Biochemist: What is the target, and where does the binder sit?

Structural biologist: It is bS20, a protein of the small ribosomal subunit, from Myxococcia. The site spans arginine-rich helices and a loop. All structures and binding outcomes here are computer predictions, not measurements.

Biochemist: The target sequence is: MANHKSALKRNRQNIKRREANRVLRSGMRTQLKKAREEIQKGGADWKEGEVKAAVRSLAAMAQKGILKRTTASRRISRLMKAANAS

The starting binder, with 94 residues, is: SLKAELVRAAREAGEAGPGAALELRRRLKANPDLEVVVPDENPFNEETAAGADEVVIEIDDRADDNFVALSFDLKDKNGNVIGWADFDIDVPPD

Co-folded model of the target and the binder:
């Protein structure tokens, strides 16, 4: 009885969390796409433009717990290196 | 669960080495039950896997029950990263 009710509650909470997180991840991915396009044009600067916005988005995902801080830091570092090499 | 199996498969690939990691990538991308997004990668292929001495796989699975991020580094015998890949995997609800 109690285990069934608890499982149903956890399932509803997981669905809500999944949907909210998917919206946030979708926004992050859109911003990353714009940053990658800017880098492909050459001369990108991580201190401004779409690359800066993507760095801020990744940091925000870590702050919200969508990504681990180490995951976000890895992606930020890779993005900044790509921008510098462009 | 599918997420638990995915996490286990990632751990096993990290223990088995670069070739297994490349095979895991292929299986994940081919799995119709998973939504796989590759946010970024630098050559992560047969050539870089063959040049690698080890693979390091980090697993980010704590945000919710329906998401895993995997981070792959291929390292040569000197510890230099010669290839890498990041995967975002959306796992459908049970």
């Amino acid at each position: 009885m109690a285990n069934h009710k608890s499982a149903l509650k956890r399932n509803r909470q997981n669905i809500k969390r999944r949907e909210a997180n998917r919206v946030l991840r979708s926004g992050m991915r859109t911003q990353l796409k714009k940053a990658r396009e800017e880098i492909q044009k050459g001369g990108a600067d991580w201190k401004e433009g779409e690359v800066k916005a993507a760095v801020r988005s990744l940091a925000a995902m870590a702050q919200k717990g969508i990504l681990k801080r180490t995951t976000a830091s890895r992606r930020i570092s890779r993005l900044m290196k790509a921008a510098n090499a462009s | 669960s599918l997420k638990a199996e995915l996490v286990r498969a990632a751990r096993e690939a990290g223990e088995a080495g670069p070739g297994a990691a490349l095979e895991l990538r292929r299986r994940l991308k081919a799995n119709p039950d998973l939504e796989v997004v590759v946010p970024d990668e630098n050559p992560f292929n047969e050539e870089t896997a063959a040049g690698a001495d080890e693979v390091v796989i980090e697993i980010d699975d704590r945000a919710d029950d329906n998401f895993v991020a995997l981070s792959f580094d291929l390292k040569d015998k000197n510890g230099n990263v010669i290839g890498w890949a990041d995967f975002d995997i959306d796992v459908p609800p049970d």

Each step modifies the best design so far, and only improvements carry forward. Will the target be bound less tightly after Ile59Leu+Asp65Ser+Pro93Val?

Structural biologist: Yes, less tightly, by prediction. Leu59 keeps the backbone hydrogen bond to target Lys68, while loop positions 65 and 93 still contribute little. Binder Asp60 and Ala63 lose packing against target Leu67 and Ile66, but no single replacement is clearly responsible.

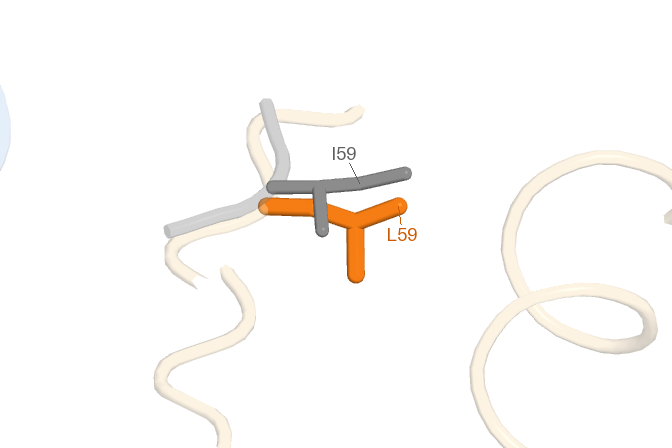
Ile59Leu, with old side chain gray and new orange; target residues, blue in close-ups, are too distant to appear. These views use one predicted model apiece and draw its polar contacts as dashes; only those that persist from model to model count as bonds in the text.

Biochemist: Does Phe67Leu+Val81Ile+Asp90Val gain or lose affinity?

Structural biologist: It loses much predicted affinity. In the binder's third strand, Phe67 lies against target Arg25 and Leu67; the smaller leucine reaches only Arg25. Val90 forfeits aspartate's salt bridges to target Arg22, Arg25 and Arg29, and Ile81 makes no lasting contact. Lost packing and lost charge could both matter.

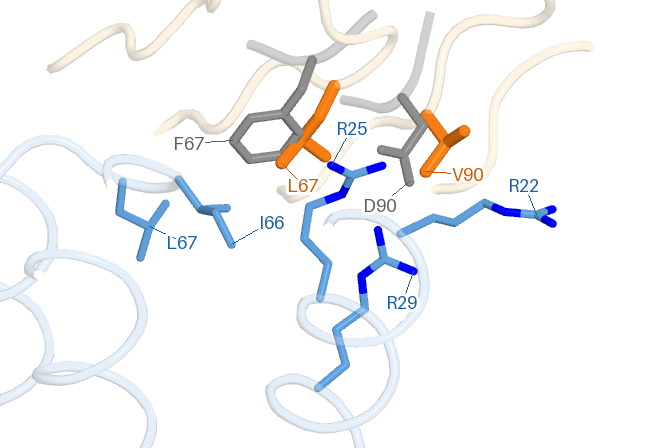
Phe67Leu and Asp90Val with target Arg22, Arg25, Arg29, Ile66 and Leu67.

Biochemist: How does Val37Asp+Asp65Glu+Trp84Tyr affect recognition?

Structural biologist: Predicted recognition suffers badly. The binder docks differently: position 37 moves from target Arg29 to Lys68, and position 84 from Arg78 to Asn14, Ile15 and Arg18. Glu65 stays unengaged. The original strand packing may have helped set the orientation.

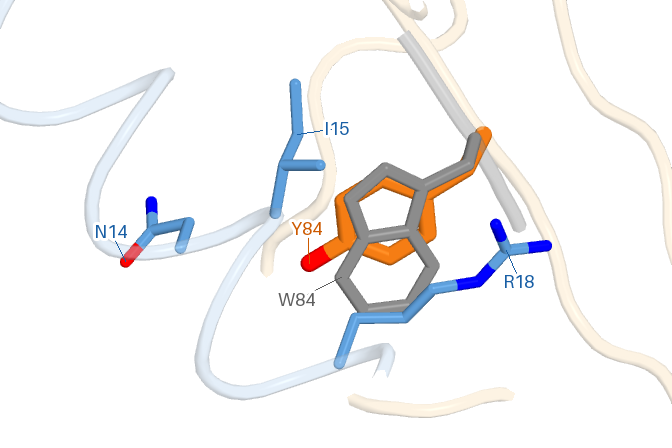
Trp84Tyr with target Asn14, Ile15 and Arg18, the old binder overlaid on the new pose.

Biochemist: With Asp64Gln+Asp65Leu+Asp90Trp, does the binder hold on differently?

Structural biologist: Yes, its modelled hold weakens. The pose shifts. Gln64 loses the salt bridge to target Arg25, and Leu65 rests against target Asn21. Trp90 lies against target Arg25 and Arg29 but cannot pair with their charges, so the added packing may be poor compensation.

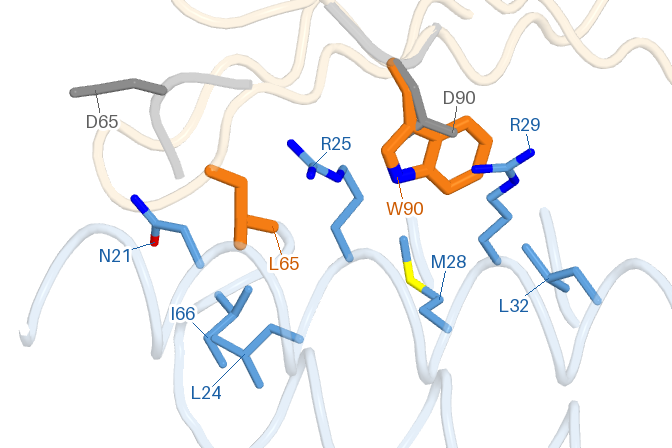
Asp90Trp and Asp65Leu near target Asn21, Arg25 and Arg29, the old binder overlaid on the new pose.

Biochemist: Does Pro39Ile+Asp65Leu+Phe87Gln damage binding?

Structural biologist: It doesn't; predicted binding improves, making this the best design so far. Ile39, in the first strand, retains proline's backbone hydrogen bond to target Arg36 and packing on Arg75. Gln87, like phenylalanine, only grazes Arg75. Leu65 gains contact with target Asn21 and Ile66, and binder Arg62 trades a like-charge approach to target Lys68 for packing on Gly65. That relief may help, but no replacement can be credited alone.

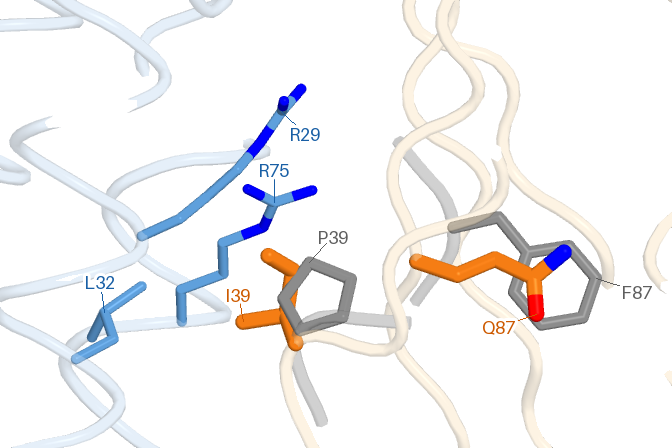
Pro39Ile and Phe87Gln with target Arg29, Leu32 and Arg75.

Biochemist: Would one expect Arg62Lys to bind less well?

Structural biologist: No, comparable binding is expected, so Arg62 stays. Lysine exchanges arginine's hydrogen bond and packing at target Gly65 for packing on Lys68. This loop position apparently accepts either.

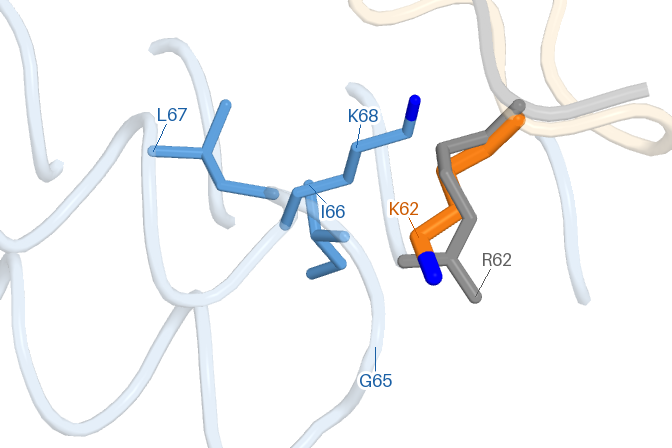
Arg62Lys beside target Gly65, Ile66, Leu67 and Lys68.

Biochemist: Will the target be held less tightly after Pro93Glu?

Structural biologist: No, about equally tightly in the prediction, and Pro93 remains. Proline has no stable contact, whereas glutamate forms a salt bridge with target Arg18. Near the binder's tail, such a pair may be too mobile or exposed to count.

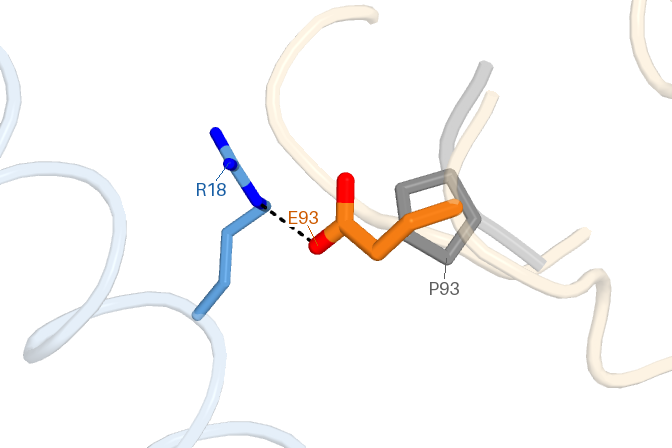
Pro93Glu with target Arg18.

Biochemist: Is affinity gained or lost with Val37Asp+Asn66Asp+Trp84Pro?

Structural biologist: Predicted affinity falls sharply. The binder adopts another pose. Asp37 leaves target Arg29 for Thr71 and Arg74, Asp66 pairs with Arg36 and Arg78, and position 84 abandons Arg78 for Ile15 and Arg18. Proline may also disturb its strand. New salt bridges do not guarantee a better fit.

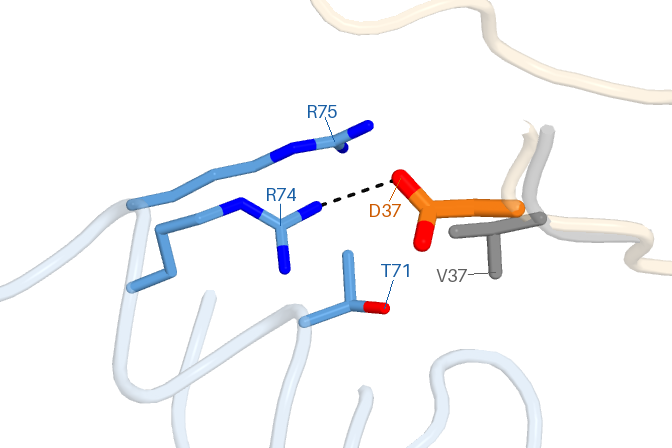
Val37Asp with target Thr71, Arg74 and Arg75, the old binder overlaid on the new pose.

Biochemist: What does Asp88Glu do to recognition?

Structural biologist: Predicted recognition looks essentially the same, so Asp88 stays. From the fourth strand, aspartate pairs with target Arg29 and Arg75; the longer glutamate also reaches Arg25. Keeping the charge seems sufficient.

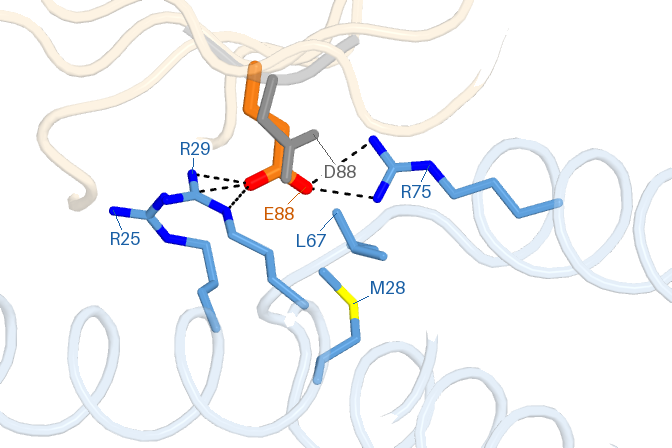
Asp88Glu with target Arg25, Arg29 and Arg75.

Biochemist: If we swap in Asp73Glu, does the hold change?

Structural biologist: Yes, it is predicted to loosen. Asp73, in the third strand, bridges target Arg74 and Arg78; glutamate keeps only Arg78. Binder Phe72 also loses its backbone hydrogen bond to Arg74. Here length appears to matter as well as charge.

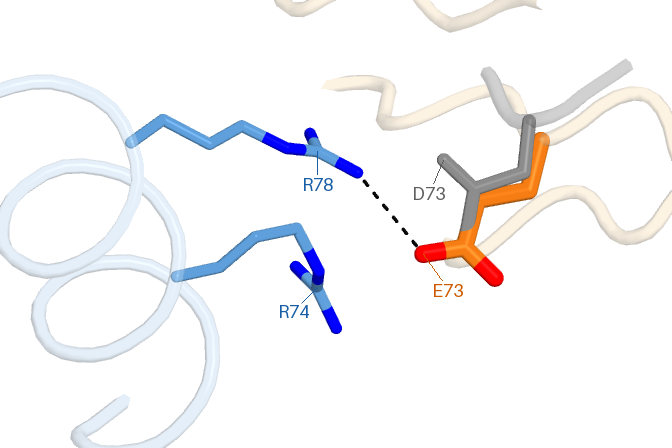
Asp73Glu with target Arg74 and Arg78.

Biochemist: Is binding harmed by Asp60Glu+Asp64Glu+Ala85Val?

Structural biologist: It is; predicted binding suffers greatly. Glu60 preserves the hydrogen bonds to target Lys68 and Thr71, but Glu64 loses aspartate's salt bridge and backbone hydrogen bond to target Arg17. Val85 makes no lasting contact, and binder Phe72 again releases target Arg74. Bulkier side chains may unsettle a close fit.

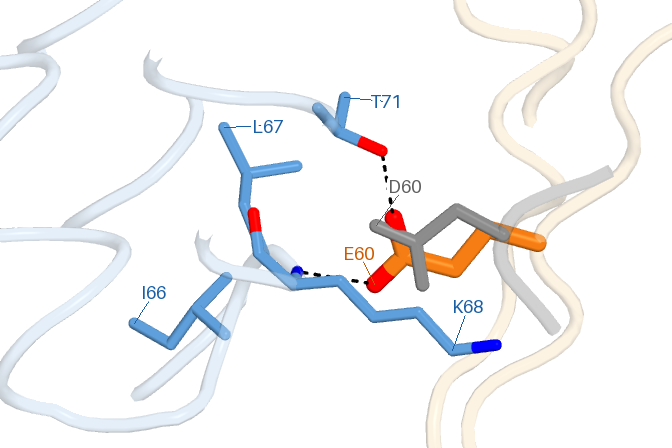
Asp60Glu with target Ile66, Leu67, Lys68 and Thr71.

Biochemist: Should we anticipate weaker binding from Val37Asp+Asn66Asp+Phe67Glu?

Structural biologist: Yes, far weaker binding is anticipated. The pose shifts, and none of the new acids finds a steady partner. Val37's packing on target Arg29 disappears, as does Phe67's on Arg25, Ile66 and Leu67. Even on this basic target, negative charge seems no substitute for nonpolar contact.

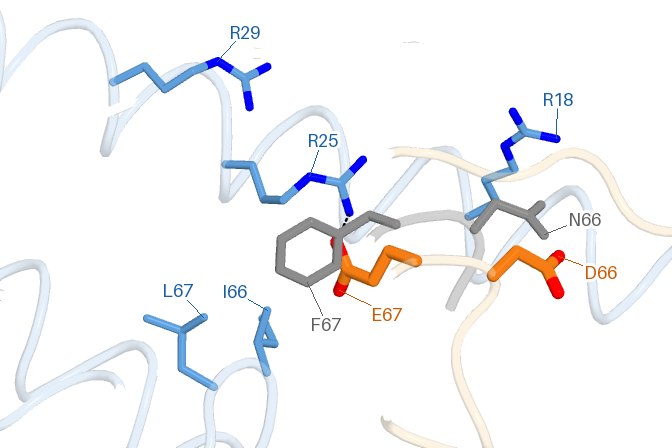
Phe67Glu and Asn66Asp with target Arg18, Arg25, Arg29, Ile66 and Leu67.

Biochemist: Will Leu65Asp leave the target less tightly bound?

Structural biologist: No, more tightly, as predicted, and this becomes the best design so far. Leucine rests against target Asn21 and Ile66; aspartate hydrogen-bonds to Asn21 and pairs with Arg25, which probably suits these polar neighbours better. This restores the starting residue, which originally had no steady partner, so its role apparently depends on the surrounding design.

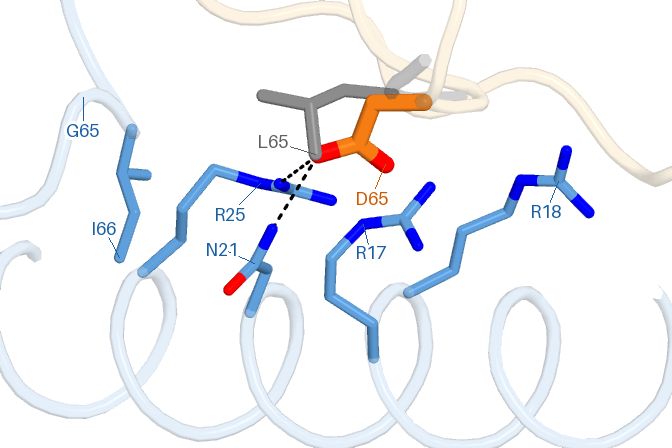
Leu65Asp near target Arg17, Asn21, Arg25 and Ile66.

Biochemist: Does Glu35Leu+Ile39Gln+Asp64Asn raise or lower affinity?

Structural biologist: It lowers predicted affinity. Leu35 and Asn64 give up salt bridges to target Arg22 and Arg17, respectively. Gln39 keeps the backbone hydrogen bond to target Arg36 but no longer packs on Arg75. Any of these losses could contribute.

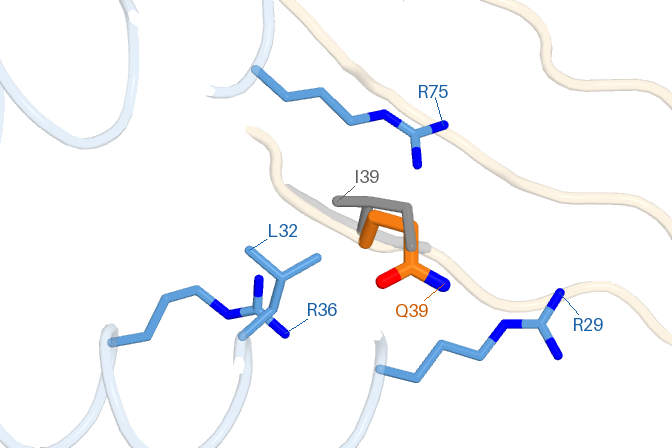
Ile39Gln with target Arg29, Leu32, Arg36 and Arg75.

Biochemist: How is recognition affected by Asp73Trp?

Structural biologist: It suffers severely in the model. Tryptophan lies against target Arg74 but sacrifices the salt bridges to Arg74 and Arg78, and binder Phe72 loses its backbone hydrogen bond. Together with the glutamate result, this suggests a need for a short acid.

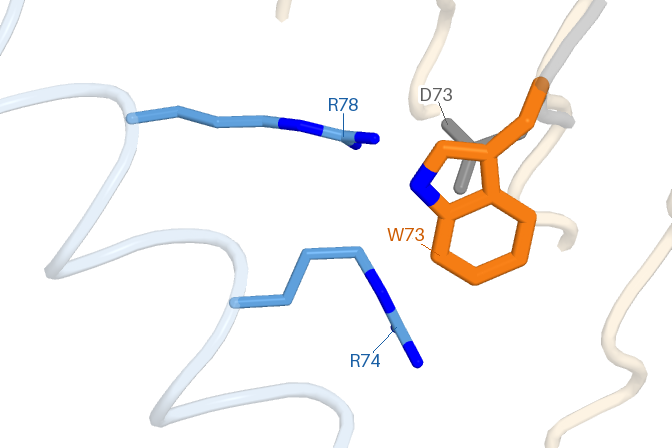
Asp73Trp with target Arg74 and Arg78.

Biochemist: Does the binder hold on any differently with Phe67Arg?

Structural biologist: Yes, it loses much of its predicted hold. Arginine hydrogen-bonds to the backbone of target Ile66, but loses phenylalanine's packing on target Leu67 and brings positive charge beside Arg25. Repulsion probably compounds the loss of the ring.

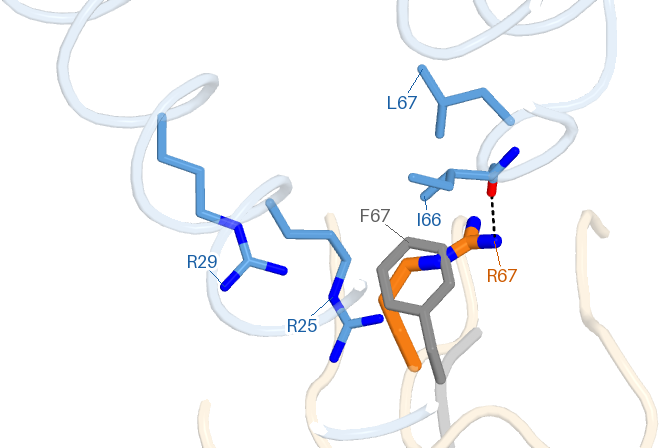
Phe67Arg with target Arg25, Arg29, Ile66 and Leu67.

Biochemist: Does Asp64Glu+Phe72Tyr+Asp86Thr impair binding?

Structural biologist: It does; computed binding drops steeply. The pose shifts and Glu64 lets go of target Arg17. Tyr72 loses the backbone hydrogen bond to target Arg74, while Thr86 loses aspartate's salt bridge and packing there. Weakening both areas together may explain the drop.

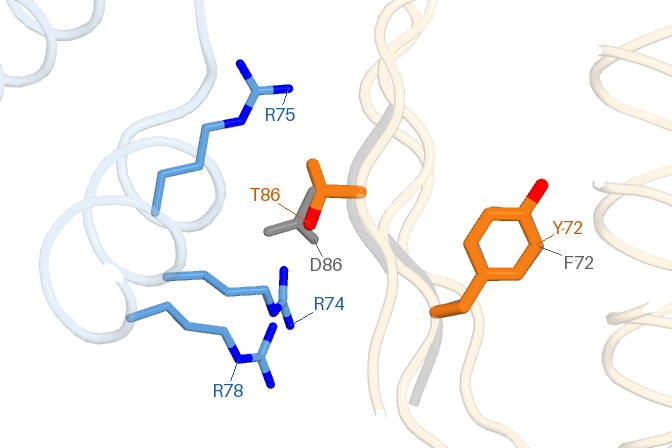
Asp86Thr and Phe72Tyr with target Arg74, Arg75 and Arg78.

Biochemist: Would one expect Glu35Asp+Arg62Leu+Asp73Trp to bind less well?

Structural biologist: Yes, much weaker binding is expected. The shorter Asp35 no longer pairs with target Arg22. Leu62 packs along the target loop from Gly65 to Lys68, but loses arginine's hydrogen bond. Trp73 again removes the salt bridges to target Arg74 and Arg78, and its showing alone suggests it could account for the result.

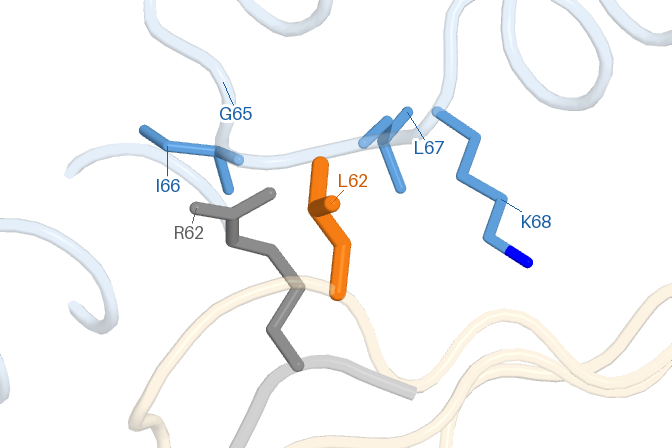
Arg62Leu beside target Gly65, Ile66, Leu67 and Lys68.

Biochemist: Which design is best overall?

Structural biologist: The one carrying Pro39Ile+Phe87Gln, with Asp65 restored. Its predicted binding is far better than the start's, with a confidently modelled interface, although the separate contributions of the two replacements remain unresolved.

Its sequence is: SLKAELVRAAREAGEAGPGAALELRRRLKANPDLEVVVIDENPFNEETAAGADEVVIEIDDRADDNFVALSFDLKDKNGNVIGWADQDIDVPPD

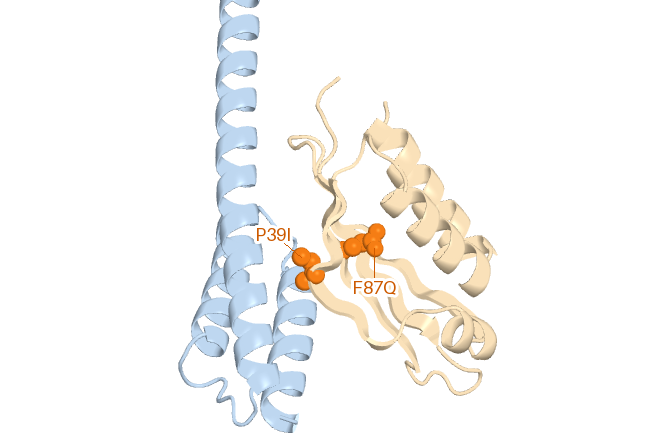
The final complex, target pale blue and binder pale orange, with side chains differing from the start as orange spheres.

Biochemist: So what does this target want from a binder?

Structural biologist: The predictions favor well-placed acids supported by nonpolar packing. Single replacements give the clearest evidence: a short aspartate at binder position 73 for target Arg74 and Arg78, aspartate over leucine at 65 for Asn21 and Arg25, and phenylalanine over arginine at 67 against Arg25 and Leu67. Position 88 accepts either acid, and 62 either arginine or lysine.

Combined replacements suggest, less firmly, keeping binder Glu35, Asp64, Asp86 and Asp90 paired with target arginines, Asp60 hydrogen-bonded to Lys68 and Thr71, and Val37, Ile39 and Trp84 packed against Arg29, Arg75 and Arg78, respectively.

The predictions discourage lengthening Asp73, placing positive charge at 67, trading packing residues for acids, and losing binder Phe72's backbone hydrogen bond to target Arg74. Extra salt bridges alone bring no assured gain.